# Fitting a nanobody to a Streptomyces monooxygenase family protein

This site posed a mixed chemical problem: helices rich in charged side chains lay beside strands and loops, with aromatic rings and prolines among them. A binder had to cover nonpolar surface while finding partners for polar groups taken out of water. The target was an antibiotic biosynthesis monooxygenase family protein from Streptomyces, and the binder was a nanobody, with three variable loops (CDR1 to CDR3) on a framework. All structures and binding outcomes here were computed, not measured.

Target sequence: MPMDSQPVNAPDSSVTFINIFEIAAEHVDAFVTQWEQRAALLSTKPGFLDSQLHRARSSQSRFQLVNVSHWESQEAWEAATADTEFQERTRAAREAPQTPITSSPGLYDVAAEFSA

Starting nanobody: EVQLQASGGGFVQPGGSLRLSCAASGSISSLLGVGWFRQAPGKEREFVSAISLLSGSRSYYADSVKGRFTISRDNSKNTVYLQMNSLRAEDTATYYCAPAVLSPTYSADDYWGQGTQVTVSS

In silico complex, binder last:
Amino acid sequence: MPMDSQPVNAPDSSVTFINIFEIAAEHVDAFVTQWEQRAALLSTKPGFLDSQLHRARSSQSRFQLVNVSHWESQEAWEAATADTEFQERTRAAREAPQTPITSSPGLYDVAAEFSA
Amino acid sequence: EVQLQASGGGFVQPGGSLRLSCAASGSISSLLGVGWFRQAPGKEREFVSAISLLSGSRSYYADSVKGRFTISRDNSKNTVYLQMNSLRAEDTATYYCAPAVLSPTYSADDYWGQGTQVTVSS
């Protein structure tokens, strides 16, 4: 058992952000590079904990990329994503998408947890 | 898929007020948030305001509009509003509403829609 762990699902505190991407496998490398630049900005914002971008092992997967990130609170995540500088950096992806991509973002709590 | 349609633009004198509406084609609660953006002629589109549609809902504003604009929602009407007070000439722009948490779409035209024109002039 962890000696100093926080409650896994503390009410009204930490949240998990998950974004699931449908993108052609041939475009994944370019997306990862672009994503790293945006993640660097988000990593400087209050309440950011960590973020991982997971890449599918199979090129046949419908979902080629999954981002999982953790924040101290919903408010911290909202404020960071509403930040003017962050919004300006994502504008190019909104204005002229050259690669078709669909994302499915969501905010989650831990509903159940098991460990070895 | 929820589509968003901005409306309510018009002509107003400096210091005046205007309320914009962002109506959703489906349940607006399926989105994490709705944002307002604007574009003046010859300028890039810029962020104005956003509202979280999650529990504990919060509103966010660009520095240039804080204290003058208020974003709100009415789930019964499936609509987000932008109340614009103390309008200035520099607020003149086409206003768009779109999902606030980023997601590239299939095309820019599908994501932004037509927008609604706000013109502030003496």
């Amino acid at each position: 058992m962890p000696m100093d762990s926080q409650p896994v699902n503390a009410p009204d505190s930490s949240v998990t952000f998950i974004n699931i991407f449908e993108i052609a496998a041939e475009h994944v490398d370019a997306f990862v590079t672009q994503w790293e630049q945006r993640a660097a900005l988000l990593s400087t914002k209050p309440g950011f904990l960590d973020s991982q971008l997971h890449r599918a092992r199979s090129s046949q997967s419908r979902f080629q990329l999954v981002n999982v990130s953790h924040w101290e609170s919903q408010e911290a995540w909202e404020a960071a994503t509403a930040d003017t500088e962050f919004q300006e950096r994502t504008r190019a992806a909104r204005e002229a998408p050259q690669t078709p991509i669909t994302s499915s973002p969501g905010l989650y709590d831990v509903a159940a947890e098991f460990s070895a | 898929e929820v589509q968003l349609q901005a409306s309510g633009g018009g002509f107003v004198q400096p210091g005046g007020s205007l309320r914009l509406s962002c109506a959703a084609s489906g349940s607006i609660s399926s989105l994490l948030g709705v944002g307002w953006f604007r574009q003046a002629p010859g300028k890039e589109r810029e962020f104005v305001s956003a509202i979280s549609l999650l529990s504990g809902s919060r509103s966010y504003y660009a520095d240039s509009v804080k204290g003058r604009f208020t974003i709100s929602r009415d789930n019964s009407k499936n609509t987000v509003y932008l109340q614009m007070n103390s309008l200035r000439a520099e607020d003149t722009a086409t206003y768009y509403c779109a999902p606030a948490v980023l997601s590239p779409t299939y095309s820019a035209d599908d994501y932004w829609g037509q927008g609604t024109q706000v013109t502030v002039s003496s």

Numbering is sequential along each chain and follows no antibody scheme. Each candidate was made from, and compared with, the best design so far.

## L32Q, S52Y, R58T and S103R

Binder L32 in CDR1 rested against target W77, P105 and G106. In CDR2, S52 hydrogen-bonded to target E78 and R58 formed a salt bridge with target E75, while S103 in CDR3 hydrogen-bonded to the target's own S103. Predicted engagement waned sharply with these substitutions. No reliable bound structure emerged, and no single substitution could be blamed.

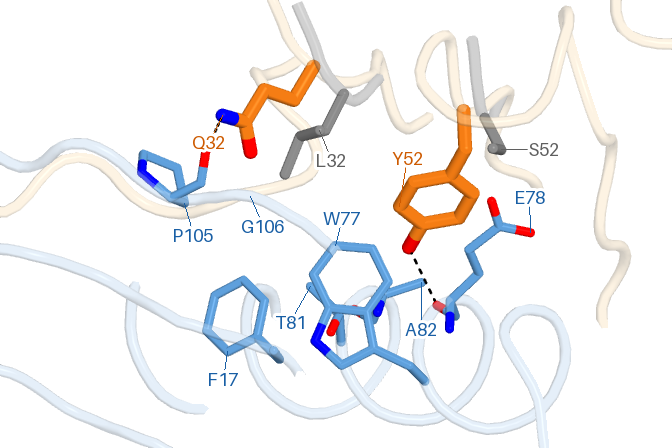
L32Q and S52Y near target W77, E78 and P105, with old side chains gray, new ones orange and target residues blue. Only one of the repeated predictions is pictured each time, with dashes for its possible hydrogen bonds; the description keeps to bonds found in a majority of the models.

## L32S, S55T, R58P and L102M

Alongside L32 and R58, this candidate changed binder S55, which shared a backbone hydrogen bond with target Q74, and L102, which grazed the target from CDR3. The set was predicted to be highly detrimental to binding. The nanobody could not be placed with confidence, leaving the cause unresolved.

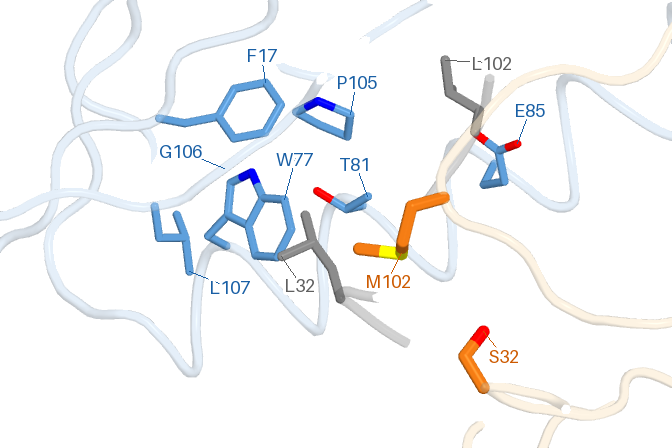
L102M and L32S near target F17, W77 and P105.

## P104T

Binder P104 in CDR3 lay against target I101. Variant P104T behaved as an improved binder in the prediction and was carried forward. Threonine only brushed the target, so its contacts explained little. Removing proline's rigid ring may have let the loop settle, and binder E44 also lost its potentially repulsive approach to target E88.

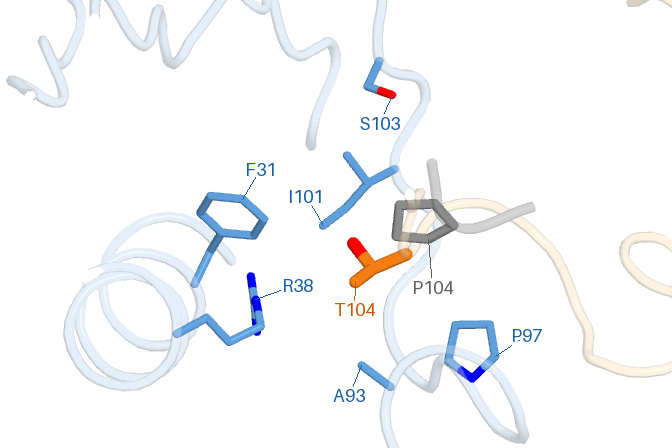
P104T near target F31, A93, P97 and I101.

## P99T

Binder P99, at the base of CDR3, scarcely reached target R94. Bearing P99T, the nanobody was predicted to bind less strongly. Threonine found no lasting partner and the binder shifted, gaining a hydrogen bond from its Y106 to target Q34 but losing packing against target R91, R94 and P105. This proline probably mattered for loop shape.

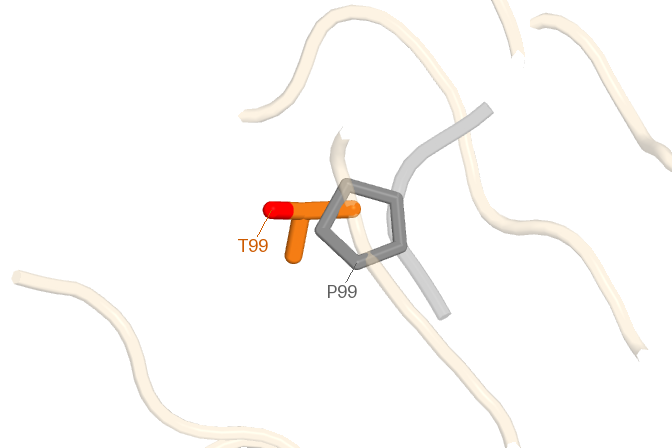
P99T, with no target residue close enough to be drawn.

## L102N and Y111A

In the best design so far, binder L102 leaned on target A93 and R94, and binder Y111 hydrogen-bonded to that arginine. Together, these CDR3 substitutions disfavored predicted binding. In a shifted complex, N102 met target F17, A111 had no steady partner, and binder R45 lost its salt bridge to target E95. Either substitution could have loosened the hold on this helix.

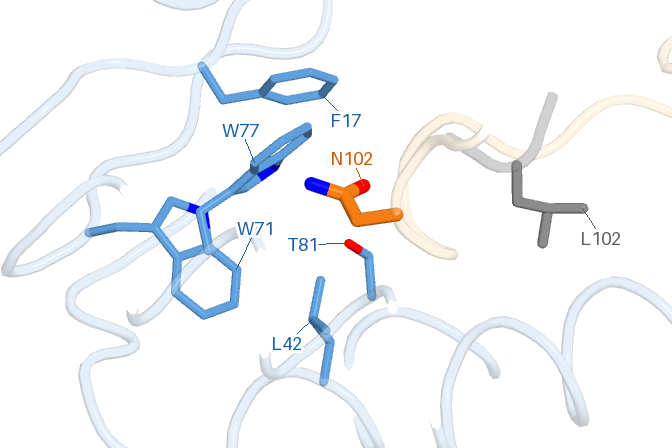
L102N near target F17 and W77, with the old binder laid onto the new pose.

## P99Q and Y106V

Binder P99 and Y106 made only glancing contact with target R94 and P97, respectively. Computed engagement by this variant fell steeply. V106 packed against target Q98, but the binder moved and lost the same packing as with P99T, again suggesting a structural role for proline 99.

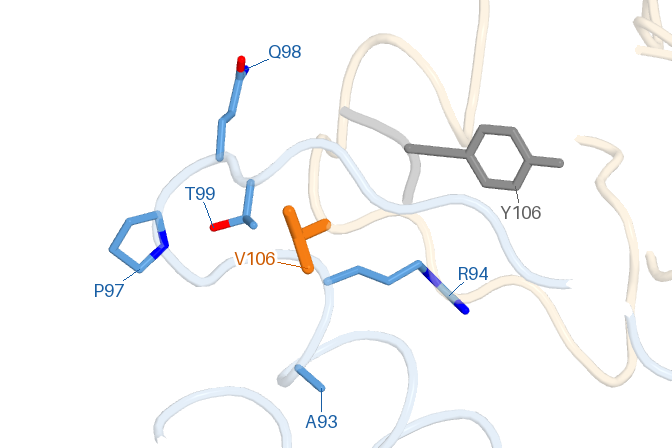
Y106V near target P97 and Q98, with the old binder laid onto the new pose.

## L32V

This candidate shortened the binder leucine that covered target W77, P105 and G106. L32V was predicted to be severely detrimental to binding, and gave no dependable complex. Valine is also nonpolar but branches nearer the backbone, so leucine's reach and shape probably mattered.

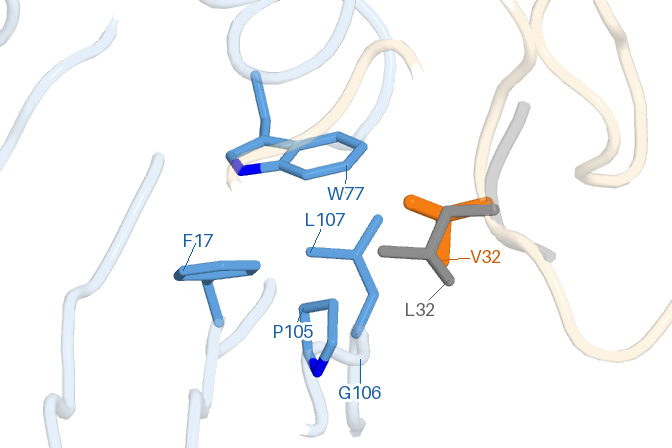
L32V near target W77, P105 and G106.

## L32K

The same leucine, over the same patch, became a long, positively charged lysine. Bearing L32K, the nanobody was expected to bind far less strongly, and its placement was uncertain. Length alone apparently did not suffice, perhaps because burying a charge against nonpolar surface is costly.

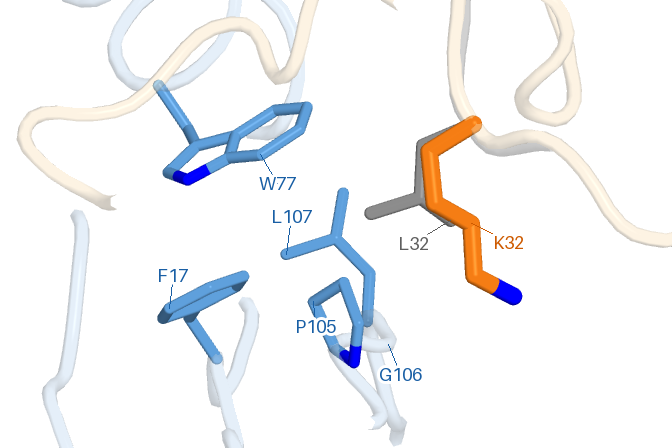
L32K near target W77 and P105, with the variant laid onto the earlier design's pose.

## V101I and L102P

Binder V101 contacted target W77 and P105, while binder L102 lay against target A93 and R94. This pair of CDR3 substitutions favored predicted binding and joined P104T in the best design so far. The isoleucine packed against target W77 and T81, whereas the proline made only light contact. Backbone hydrogen bonds appeared between binder A100 and target Q87, and between binder T105 and target I101. Added nonpolar bulk, a stiffer loop or both may have helped.

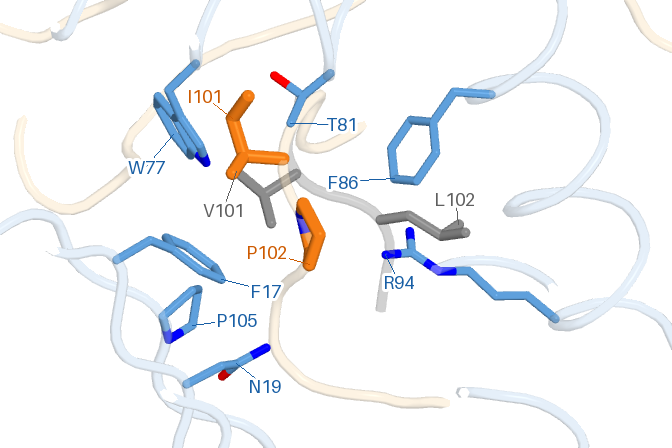
L102P and V101I near target W77, T81, R94 and P105.

## L32H and S103V

Binder L32 still covered the patch around target W77, and binder S103 shared a backbone hydrogen bond with target S103. Modelled engagement dropped markedly with this pair, and no trustworthy complex emerged. Losing leucine was a plausible cause, given the single substitutions there, although S103V may have contributed.

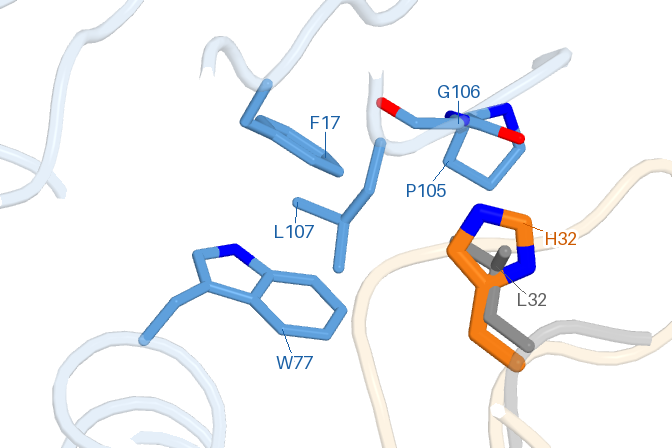
L32H near target W77, P105 and G106.

## I101S, S103R, Y106W and Y111H

In CDR3, I101 touched target W77 and T81, and Y106 touched target R94. Binder S103 and Y111 hydrogen-bonded to target S103 and R91, respectively. The combination was predicted to be very damaging to binding. Without a reliable structure, the loss of isoleucine's nonpolar packing remained only one possible explanation.

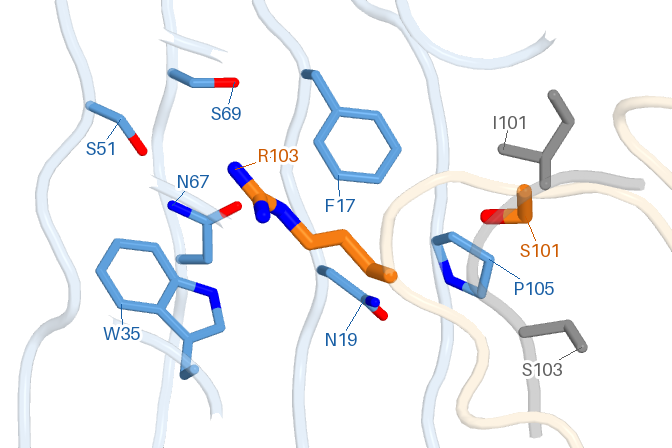
S103R and I101S near target F17, N19 and P105, with the variant laid onto the earlier design's pose.

## G33M

Binder G33 in CDR1 had no side chain and no persistent target contact. Variant G33M behaved as a better binder in the calculation and was kept. Methionine lay against target W77, E78 and T81, and binder R58 gained a salt bridge to target E78. The flexible, nonpolar side chain probably filled space that glycine had left empty.

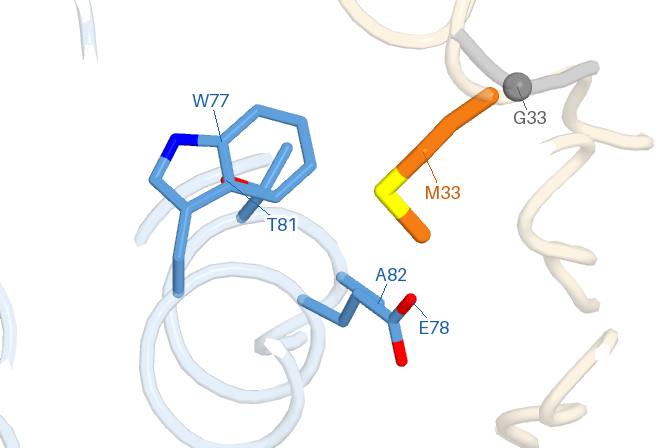
G33M near target W77, E78 and T81.

## M33P, L54I, P99R and A100D

This candidate replaced that methionine and binder L54, which touched target Q74 and L107. It also changed binder P99, at the edge of target R94, and binder A100, which made backbone hydrogen bonds with target Q87 and R94. Bearing all four substitutions, the nanobody was predicted to bind much less strongly. No bound arrangement was convincing; adding one proline and removing another may have distorted the loops.

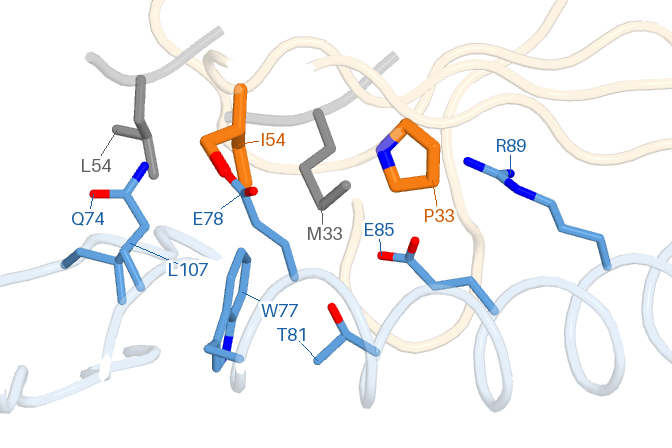
L54I and M33P near target Q74, W77, E78 and L107.

## S57G, T104G, T105K and S107T

Binder S57 and S107 lacked steady partners, binder T104 skimmed target residues 101 to 103, and binder T105 paired its backbone with that of target I101. These substitutions together favored computed binding, and all were carried forward.

Binder G104 and Y106 now formed backbone-to-backbone hydrogen bonds with target S103 and I101, respectively. Binder K105 and T107 packed against target P100, while G57 hardly reached the target. Binder R58 exchanged its salt bridge to target E78 for a backbone hydrogen bond. Strand-like pairing, which satisfies buried backbone polar groups, plausibly explained the gain, but no substitution was tested alone.

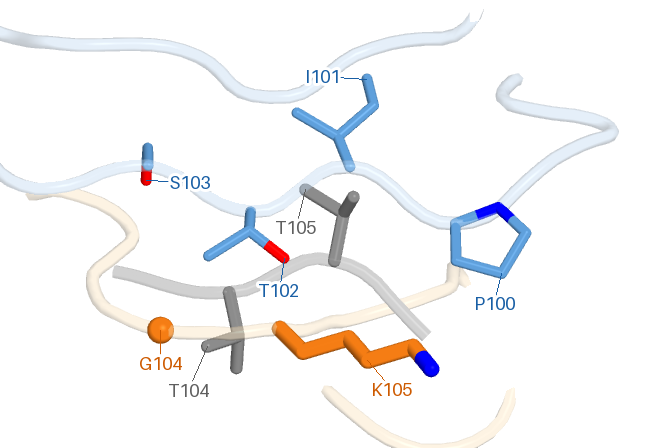
T105K and T104G near target P100, I101 and S103, with the old binder laid onto the new pose.

## S55N and R58N

Binder S55 and R58 had backbone hydrogen bonds with target Q74 and E78, respectively, and R58 also paired with the charge of target E75. Predicted engagement persisted essentially unchanged, and the pair was not adopted. The asparagines preserved the backbone bonds, and N58 added a hydrogen bond to target E78 that may have offset the lost salt bridge.

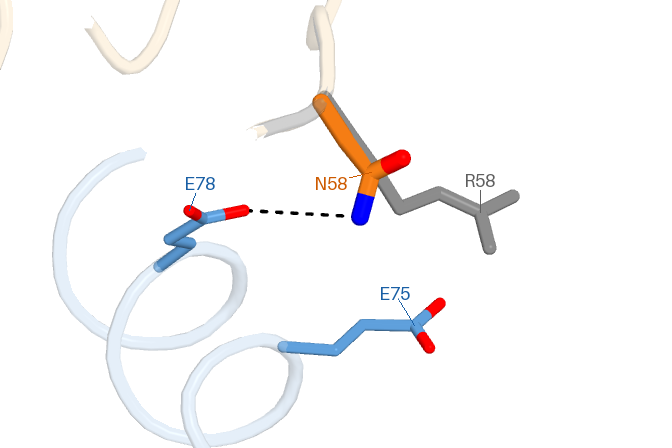
R58N near target E75 and E78.

## L32S, I101L, G104S and A108Y

Binder L32 and I101 both contacted target W77 and P105, binder G104 paired with target S103, and binder A108 touched target E95. This set was predicted to be strongly detrimental to binding. L101 and Y108 reached additional target residues, but S32 only grazed leucine's patch, and the backbone pairing of binder residues 104 and 106 disappeared. Those losses probably outweighed the new packing.

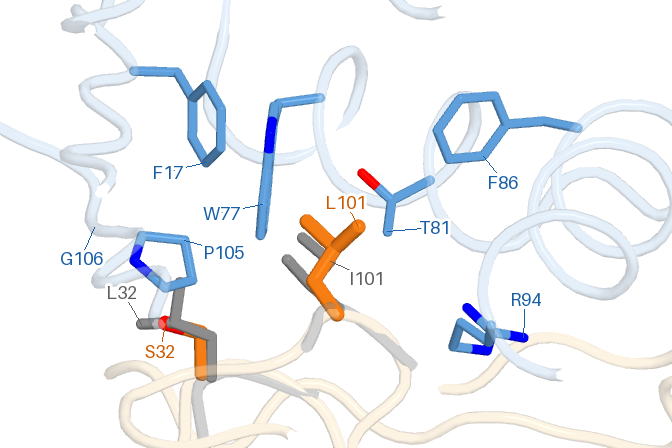
I101L and L32S near target F17, W77, F86 and P105.

## L54F

Binder L54 in CDR2 sat against target Q74 and L107. In the prediction, variant L54F behaved about like the best design so far, and it was not retained. Phenylalanine kept those contacts and also reached target W77, suggesting room for a ring but little benefit from one.

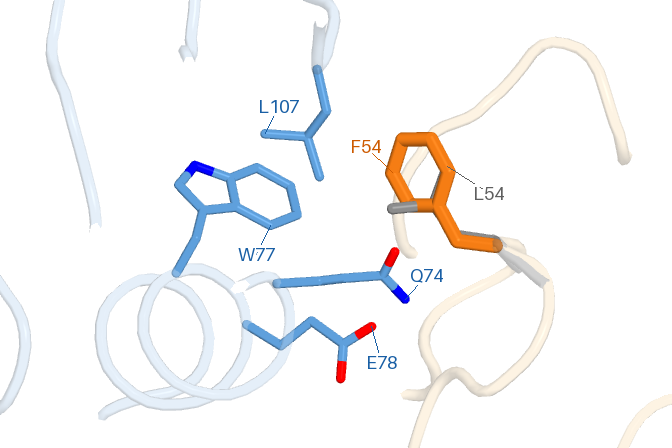
L54F near target Q74, W77 and L107.

## The best design and what the target favored

The best design overall carried G33M, S57G, V101I, L102P, P104G (by way of threonine), T105K and S107T. It was predicted to bind far better than the starting nanobody, with a confidently modelled interface.

Final nanobody: EVQLQASGGGFVQPGGSLRLSCAASGSISSLLMVGWFRQAPGKEREFVSAISLLSGGRSYYADSVKGRFTISRDNSKNTVYLQMNSLRAEDTATYYCAPAIPSGKYTADDYWGQGTQVTVSS

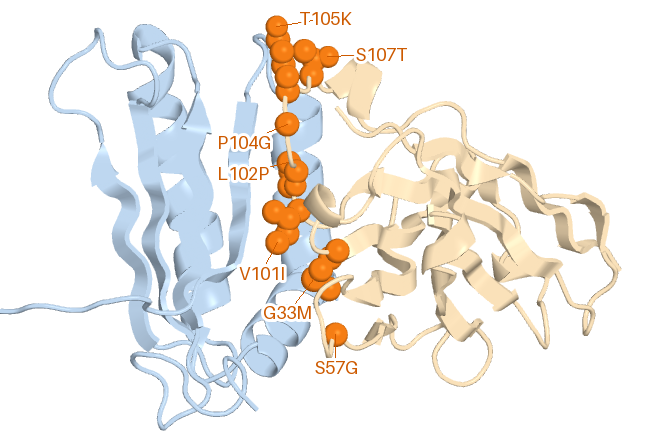
The whole final complex, with the target pale blue, the binder pale orange and side chains that differ from the start as orange spheres.

The predictions favored well-fitted nonpolar side chains around target W77: leucine at binder position 32, methionine at 33 and isoleucine at 101, the last introduced together with proline 102. Binder position 54 accepted leucine or phenylalanine.

Around this core, they favored polar partners for the target's acidic side chains. Binder S52 and Y60 hydrogen-bonded to target E78, and binder R45 paired with target E95. Binder position 58 tolerated asparagine in place of arginine, at least alongside S55N. In CDR3, the favored arrangement paired the backbones of G104 and Y106 with target S103 and I101, and placed binder K105 and T107 against target P100.

The predictions argued against shortening binder L32 or making it polar, and against replacing binder P99 despite its sparse contacts. They also cautioned against combinations that gained side-chain packing while giving up the nonpolar core and the CDR3 backbone pairing.